Interviewer: The target is the response regulatory domain of SaeR, from Staphylococcus epidermidis. The site is a largely helical surface with an adjoining loop, and the design is a 90-residue minibinder.

Target sequence: HLLIVDDEKDIVDICQTYFEYEGYQVTTTTCGKEALKLLSSDIDIMILDIMMPEVSGYDIVKKMKDMQLDIPFIYLTAKTQEHDTIYALTLGADDYIKKPFSPRELVLRTNNLL

Starting binder: SRIEAALEEIRELIPTLDVDSLDKRGYRQGRAIVLMKGGRVSEEDREYDRDVLVNSHRKRLSVEELTPEQRRALERMADAVMDEAERRLQ

Computed backbone of the complex, before any changes:
């Protein structure tokens, strides 16, 4: 069960299409506040956009840790924010991928974490 | 246009498919793929991307299999929308 969180609707929709093609059960949201409500032990892996209004990808990871959930996750980062990439690694991200990215690469990295 | 030609073919071969919805959703999907990849879909990835889009349509139609003619029509649509999105975003 994969949770995808990104505030860009077209990105979550197309990523869902690729992952469902690969056989994943996918839940998507464009809203970080909704993502906080979706956190549960039923989620096997997350793909999180870092930069979202109100609730960031970092906030979602903090909530996950507060709930004592141990869900592997991949951050999606913007190319121009090198400092955020270093910060994501410092927070113990399992992996990160820069935008723009290949959906095939994202699927492979997700598979490697499972 | 290639998209219009593909839609006409699909209307004939898959009459249960809502062609107006396919037109809007298909281009949106093609645009999202091109944007996600930074503005180009390489020929090396083209077959994979095409298959993903065709399978998405098959699932929406709730069919287990497509005839070869139906599959080719949806493949032409997938290529057309990705090519058009690539052209518009350049």
């Amino acid at each position: 069960h994969l949770l995808i969180v990104d505030d860009e609707k077209d990105i979550v929709d197309i990523c869902q299409t690729y992952f469902e093609y690969e056989g994943y059960q996918v839940t998507t949201t464009t809203c970080g506040k909704e993502a906080l409500k979706l956190l549960s032990s039923d989620i096997d892996i997350m793909i999180l956009d870092i930069m979202m209004p109100e609730v960031s990808g970092y906030d979602i990871v903090k909530k996950m840790k507060d709930m004592q959930l141990d869900i592997p996750f991949i951050y999606l980062t913007a190319k121009t924010q090198e400092h955020d990439t270093i910060y994501a690694l410092t927070l113990g991200a399992d992996d990160y991928i820069k935008k723009p990215f290949s959906p095939r690469e994202l699927v492979l990295r997700t598979n490697n974490l499972l | 246009s290639r998209i219009e030609a593909a839609l006409e073919e699909i209307r004939e071969l898959i009459p249960t498919l809502d062609v107006d919805s396919l037109d809007k959703r298909g281009y949106r999907q093609g645009r999202a793929i091109v944007l996600m990849k930074g503005g180009r879909v390489s020929e090396e990835d083209r077959e994979y991307d095409r298959d993903v889009l065709v399978n998405s349509h098959r699932k929406r139609l709730s069919v287990e299999e497509l005839t070869p003619e139906q599959r080719r029509a949806l493949e032409r649509m997938a290529d057309a929308v990705m090519d058009e999105a690539e052209r518009r975003l350049q």

How do they meet?

Designer: Every structure and binding effect here comes from computation rather than measurement. Binder helix 2 lies against target D10, I11, I14, Y18, F101 and P103, while helix 3 covers target T17, Y18, Y21, E22 and R104.

Interviewer: Binder V52, in helix 3, rests against target T17, Y18 and Y21. What is the net effect of V52A?

Designer: A predicted loss in binding, with no reliable bound arrangement. Alanine lacks valine's branches and probably leaves a gap beside the target's tyrosines. The starting design stays as the parent, the best so far, on which the next step builds.

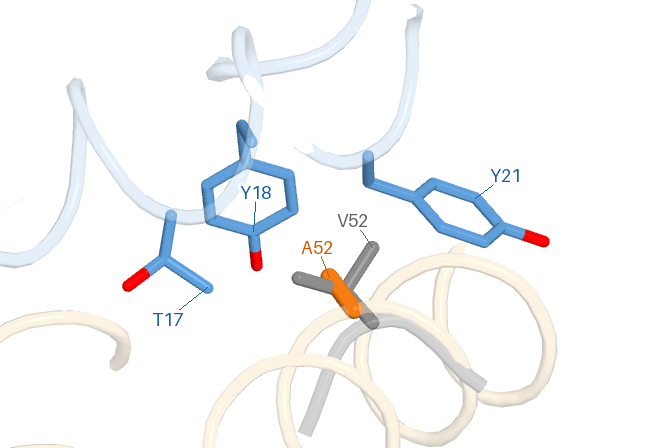
V52A beside target T17, Y18 and Y21, with the old side chain gray, the new one orange and target residues blue. Dashes in these pictures mark polar contacts in a single prediction; a bond that most other predictions lack is treated as absent in the text.

Interviewer: Binder K37, in helix 2, touches target P103. Should K37Q be avoided?

Designer: No, it slightly boosts predicted binding. Glutamine keeps that contact, while binder D49 settles against target Y18 and binder D51 eases off target Y21. A neutral side chain may sit more comfortably near the target's positive R104. K37Q is carried forward.

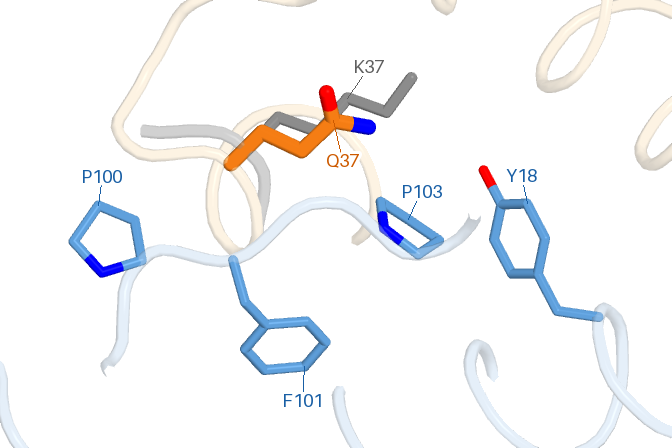
K37Q beside target Y18, P100, F101 and P103.

Interviewer: Binder E12 and G30 make no lasting target contact. Binder M36, in helix 2, touches target I11, I14, F101 and P103, with a backbone hydrogen bond to F101. Would E12R+G30A+M36A make binding worse or better?

Designer: Neither, as modelled, so the parent stays. Binder A36 keeps only the bond and packing with target F101. Binder Q37 reaches target S102, binder E44 gains a backbone hydrogen bond to target R104, and binder Q29 loses its packing against target I14. Gains and losses may cancel.

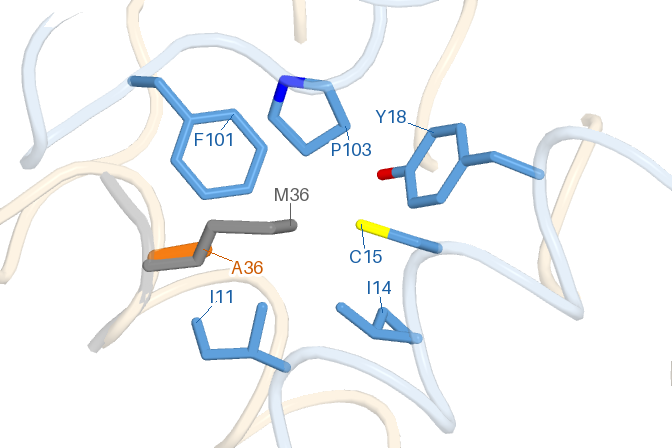
M36A beside target I11, I14, F101 and P103.

Interviewer: Binder L7, in helix 1, and D23, in helix 2, lack stable target contacts, while M36 spans that same hydrophobic patch. What is the net effect of L7V+D23E+M36A?

Designer: A slight predicted gain, making this the parent. Again binder A36 holds target F101, binder E44 bonds to target R104, and binder Q29 loosens from target I14. The difference from the previous step presumably lies in the accompanying changes, but the contacts don't explain it.

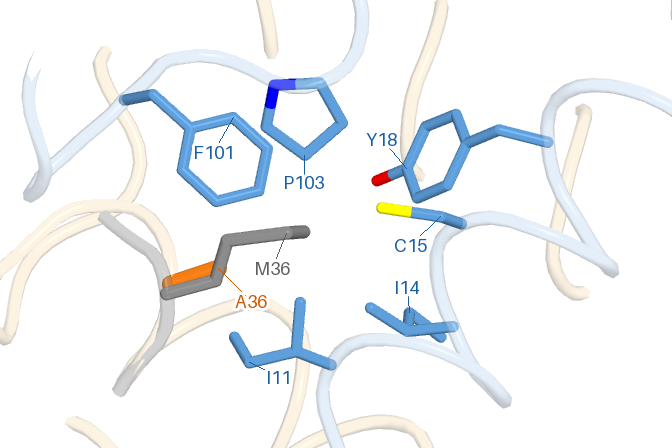
M36A among target I11, I14, Y18, F101 and P103.

Interviewer: Binder A32, in helix 2, sits against target I14. Should A32R be avoided?

Designer: Yes, predicted binding drops. Yet arginine keeps that contact and forms salt bridges with target D10 and D13, while binder K59 pairs with target E20. Exposed salt bridges often earn little because water competes for the charges, and the bulk may disturb a close fit.

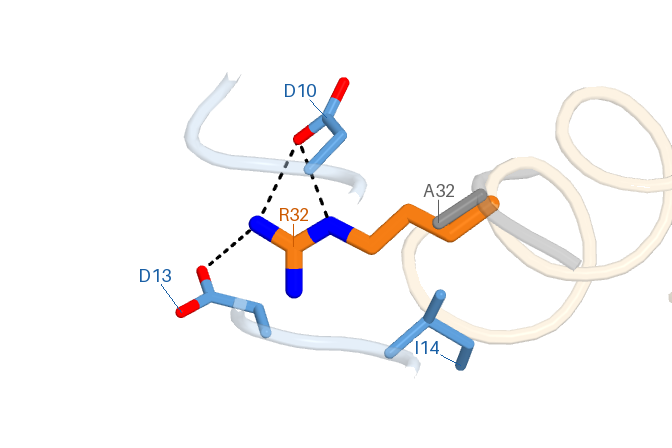
A32R beside target D10, D13 and I14.

Interviewer: In binder helix 3, D49 touches and hydrogen-bonds to target Y18, V52 meets target T17, Y18 and Y21, and N55 leans on that Y21. Would D49Y+V52A+N55S be worse or better?

Designer: Far worse in the prediction, with no dependable placement on the target. V52A already hurts alone, and disturbing the bond to target Y18 probably compounds the damage.

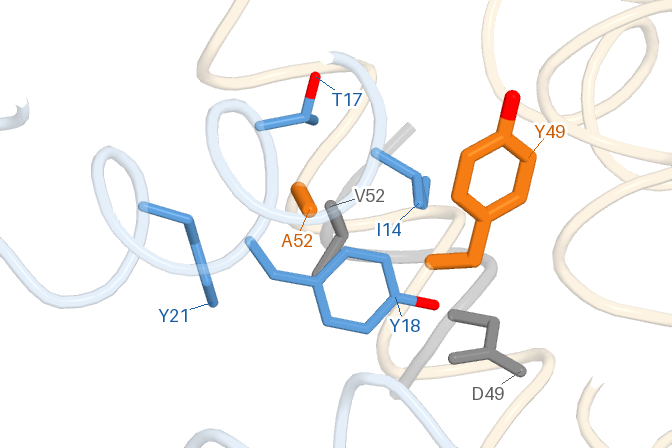
V52A and D49Y beside target I14, T17, Y18 and Y21.

Interviewer: Binder Q29 grazes target I14 and T17, binder Q37 touches target P103, and binder D51 meets target Y21 in this parent. What is the net effect of Q29H+Q37Y+D51N?

Designer: A computed loss. The histidine packs more fully, the tyrosine adds target S102, and binder R28 pairs with target D10 and D13. But the asparagine only brushes target Y21, and binder E44 loses its bond to target R104. Helix 2 may gain contact at helix 3's expense, though no single change can be blamed.

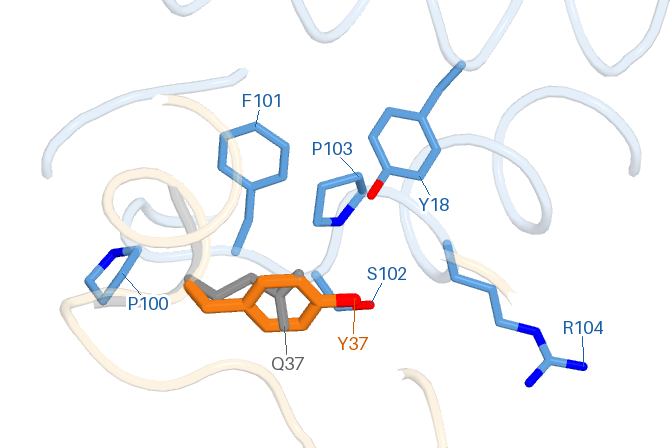
Q37Y beside target F101, S102, P103 and R104.

Interviewer: Binder I33, in helix 2, nestles against target I14 and Y18. Should I33L be avoided?

Designer: On its own, yes: modelled binding falls. Leucine touches the same residues and polar contacts appear elsewhere, but binder A32 leaves target I14 and binder E44 loses its bond to target R104. Moving the side chain's branch point may shift how the helix sits.

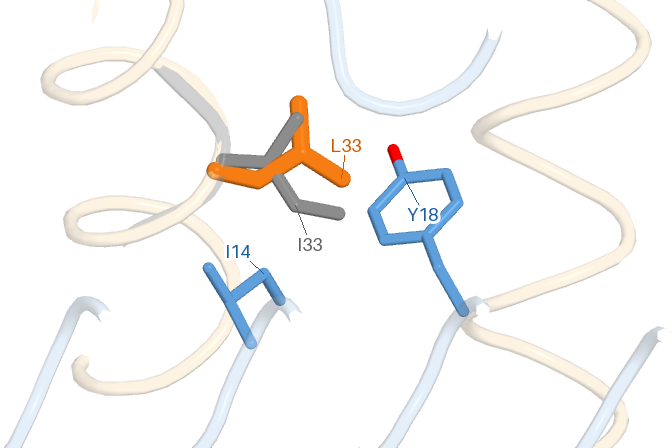
I33L beside target I14 and Y18.

Interviewer: Binder A36 holds target F101, and binder N55 touches target Y21. Binder Y48, in helix 3, lies against target Y18, Y21, E22 and R104, hydrogen-bonding to E22. Would A36L+Y48S+N55I be worse or better?

Designer: Predicted binding is far worse, and no convincing complex emerges. Serine cannot replace tyrosine's broad ring or its reach, which makes Y48S a plausible cause, but the other changes could contribute.

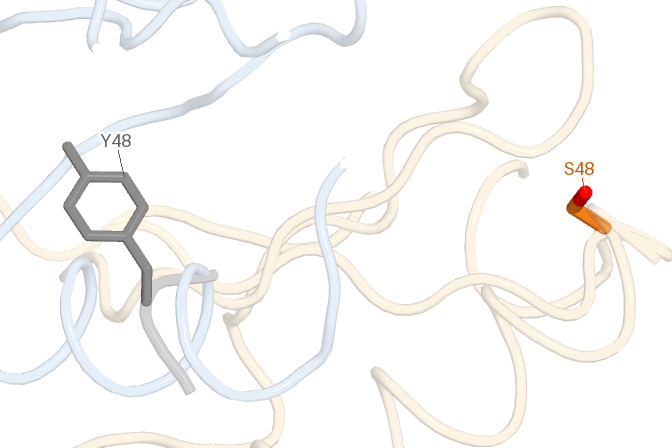
Y48S, with the old binder overlaid on the new pose.

Interviewer: Binder I33 contacts target I14 and Y18, while binder Q37 and D51 meet target P103 and Y21, respectively. What is the net effect of I33P+Q37E+D51N?

Designer: A large predicted loss. The glutamate touches target S102 and P103, but the proline only skims target Y18, the asparagine hardly reaches target Y21, and binder V52 loses target T17. Proline lacks the backbone hydrogen a helix needs, so it may distort helix 2.

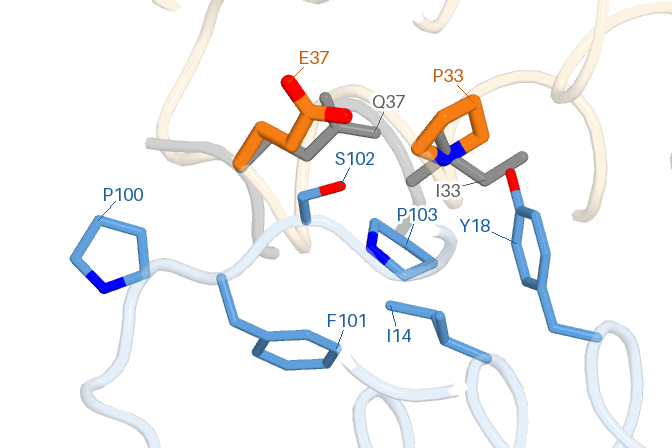
Q37E and I33P beside target I14, Y18, S102 and P103.

Interviewer: Binder D49 touches and hydrogen-bonds to target Y18. Should D49Y alone be avoided?

Designer: Yes, expected binding drops sharply, and the binder's position becomes uncertain. A bulky ring probably cannot fit where the short aspartate accepts a hydrogen bond. This change could by itself account for the result of D49Y+V52A+N55S.

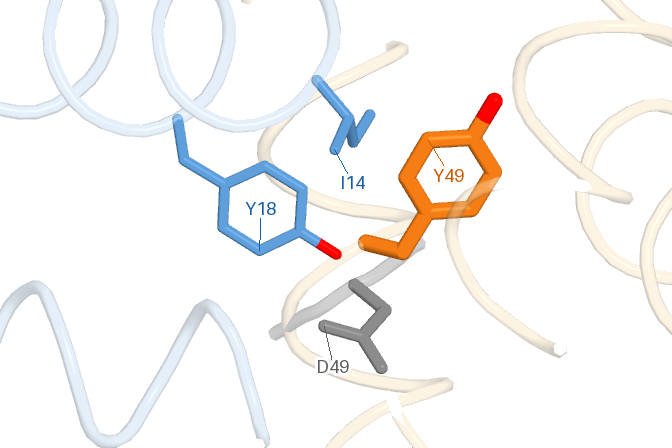
D49Y beside target I14 and Y18.

Interviewer: Binder Q29 brushes target I14 and T17, binder I33 meets target I14 and Y18, and binder N55 touches target Y21. Would Q29L+I33L+N55F be worse or better?

Designer: Neither, by prediction, so the parent stays. Binder L29 remains a glancing contact, L33 adds target P103, and the phenylalanine covers target E20 and Y21. Since I33L alone hurts, its companions appear to compensate, perhaps through aromatic packing.

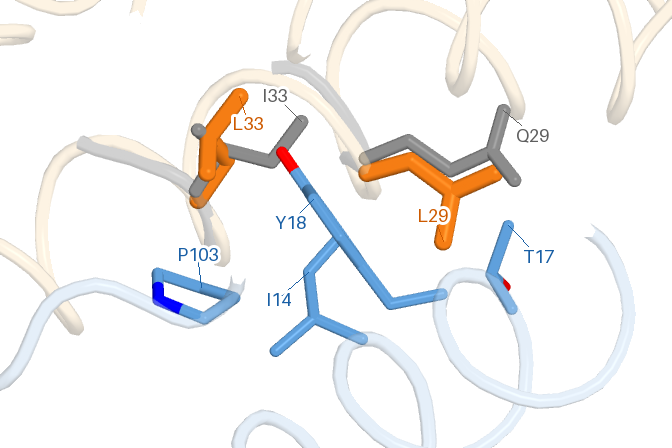
I33L and Q29L beside target I14, T17, Y18 and P103.

Interviewer: Binder A36 touches target F101 and bonds to its backbone. What is the net effect of the reversal A36M?

Designer: Essentially none is predicted, and alanine stays. Methionine keeps the bond and regains target I11, I14 and P103, while binder R28 pairs with target D10 and D13. However, binder E44 loses its bond to target R104, and binder D45 its salt bridge there. One side of the site seems to trade against the other.

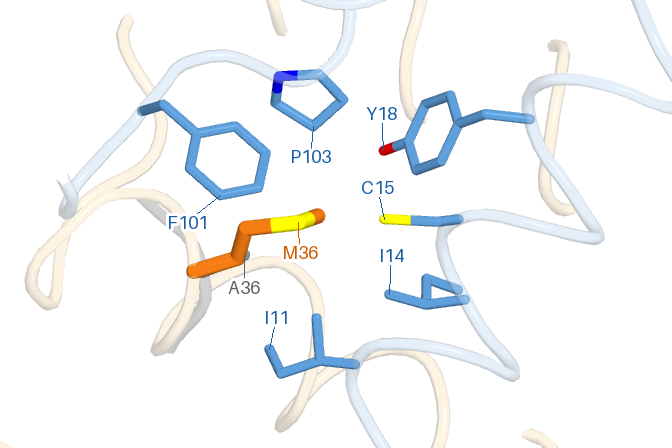
A36M beside target I11, I14, F101 and P103.

Interviewer: Binder I33 rests on target I14 and Y18. In helix 3, binder E44 makes a backbone hydrogen bond to target R104, and binder D51 touches target Y21. Should I33F+E44Y+D51I be avoided?

Designer: Yes, computed binding falls steeply, leaving no trustworthy bound structure. Phenylalanine may overfill a shape-sensitive position, although removing the acidic side chains could matter too.

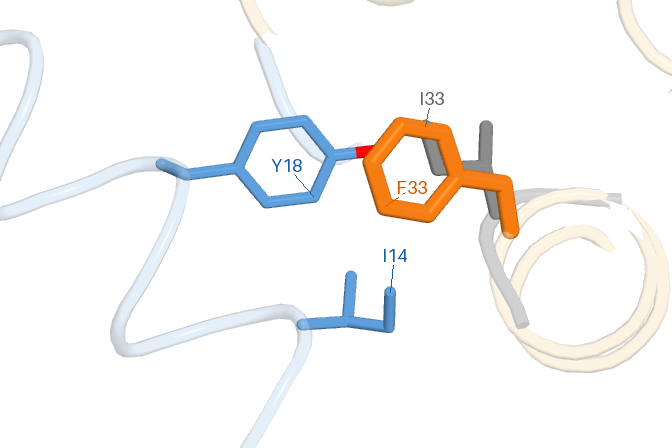
I33F beside target I14 and Y18.

Interviewer: Binder A32 meets target I14, binder Q37 meets target P103, and binder S56, in helix 3, grazes target T17. Would A32L+Q37N+S56Q be worse or better?

Designer: Worse, as predicted. The leucine adds target D10 and the glutamine packs against target T17, while the asparagine exchanges target P103 for a backbone bond to F101. As with A32R, bulk at binder position 32 may be unwelcome, but this step doesn't isolate it.

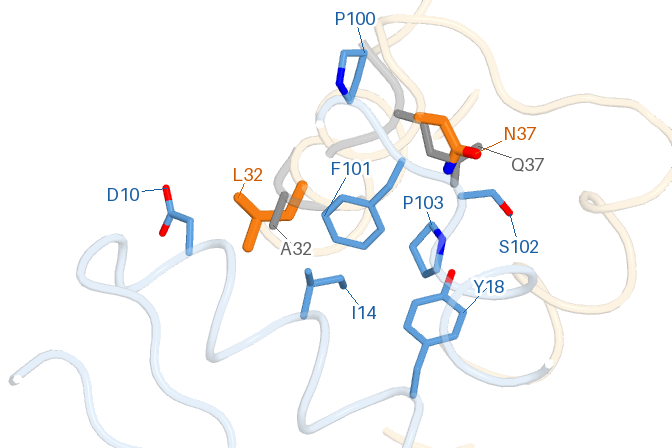
Q37N and A32L beside target D10, I14, F101 and P103.

Interviewer: Binder D45, in helix 3, hydrogen-bonds to target S102 and forms a salt bridge with target R104. Binder D49 bonds to target Y18, and binder V52 contacts target T17, Y18 and Y21. What is the net effect of D45L+D49L+V52I?

Designer: A large modelled loss, without a credible docking arrangement. Leucine side chains cannot make the aspartates' polar bonds, a likely cause, and isoleucine may add crowding.

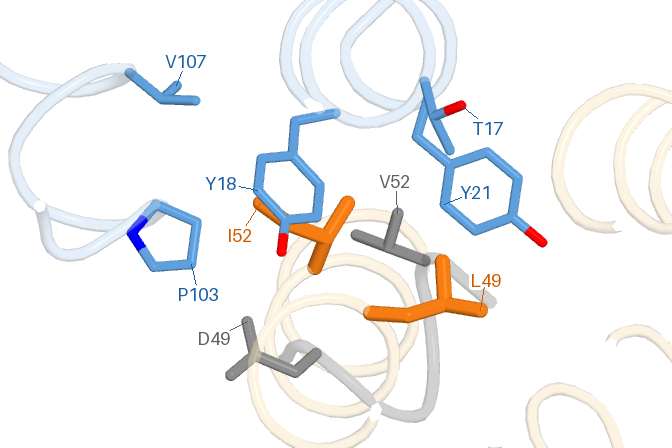
V52I and D49L beside target T17, Y18, Y21, P103 and V107.

Interviewer: Binder V41 and S62 lie in loops and H57 in helix 3, none in sustained contact with the target. Should V41I+H57F+S62G be avoided?

Designer: No, it boosts predicted binding and becomes the parent. The new residues make no sustained contact either, so the interface doesn't explain the gain. Better internal packing or a more relaxed loop is possible, but the credit belongs to the set.

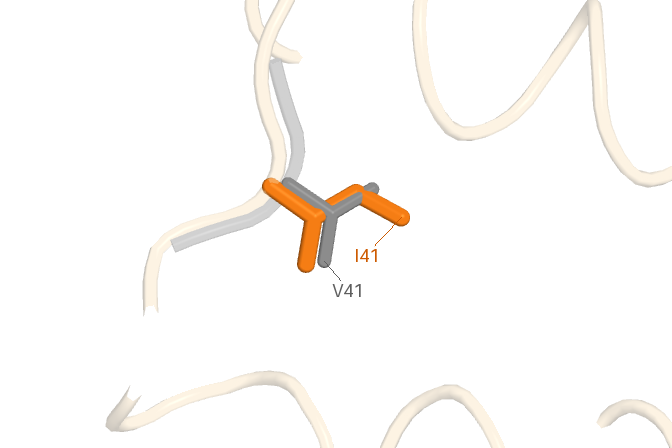
V41I in the binder, with no target residue near enough to draw.

Interviewer: The binder's own I14, in a loop, K24, in helix 2, and M77, in helix 4, have no regular target partners. Would I14L+K24E+M77L be worse or better?

Designer: Neither, in the prediction, so it isn't kept. The replacements stay off the interface. Binder E44 gains packing and a salt bridge with target R104, perhaps too exposed to add much.

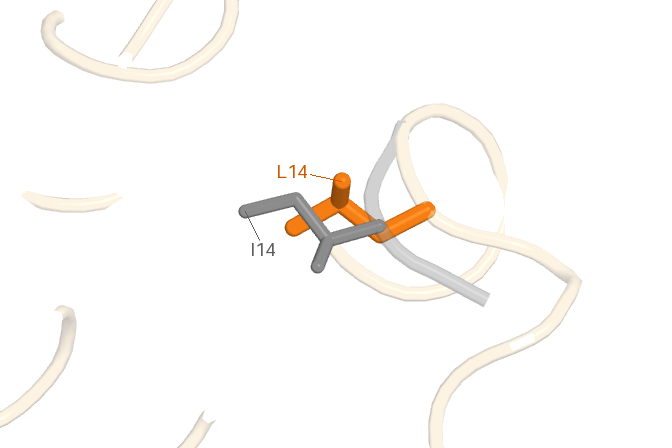
Binder change I14L, with no target residue near enough to draw.

Interviewer: Binder M77 has no persistent target contact. What is the net effect of M77L alone?

Designer: No net effect is expected, and the parent stays. Leucine doesn't engage the target either, and probably fills a similar hydrophobic role within the binder.

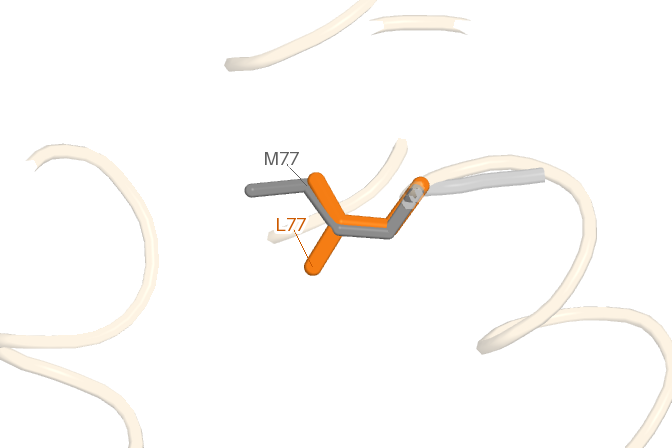
M77L in the binder, with no target residue near enough to draw.

Interviewer: Which design comes out best overall?

Designer: The one carrying L7V+D23E+M36A+K37Q+V41I+H57F+S62G. Its predicted binding is far better than the starting design's, with moderate confidence in the interface.

Final binder: SRIEAAVEEIRELIPTLDVDSLEKRGYRQGRAIVLAQGGRISEEDREYDRDVLVNSFRKRLGVEELTPEQRRALERMADAVMDEAERRLQ

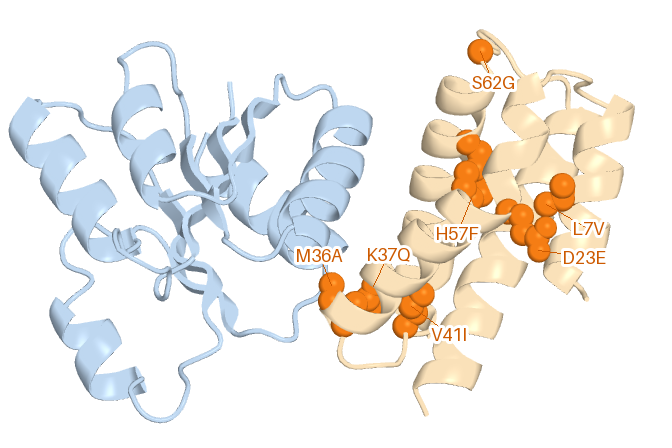
The final complex, with the target pale blue, the binder pale orange and side chains that differ from the start as orange spheres.

Interviewer: What does this target want from a binder?

Designer: The predictions favor two helices fitted closely around target I14, Y18 and Y21. On binder helix 3, single changes support valine over alanine at 52 and a short, hydrogen-bonding aspartate over tyrosine at 49. Combined changes suggest keeping aromatic Y48 against the target's tyrosines and acidic D45 beside target S102 and R104.

On binder helix 2, they favor small alanine at 32, isoleucine at 33 and, slightly, glutamine over lysine at 37. Position 36 bonds to the backbone of target F101 with either alanine or methionine. At the rim, binder R28 and K59 pair with target D10 and E20, respectively, though extra salt bridges don't reliably improve predicted binding.

Changes away from the interface can help too. Within it, the predictions argue against bulk at binder positions 32 and 49 and shrinking 52, and, less directly, against proline or phenylalanine at 33, removing the ring at 48, or making the aspartates at 45 and 49 hydrophobic.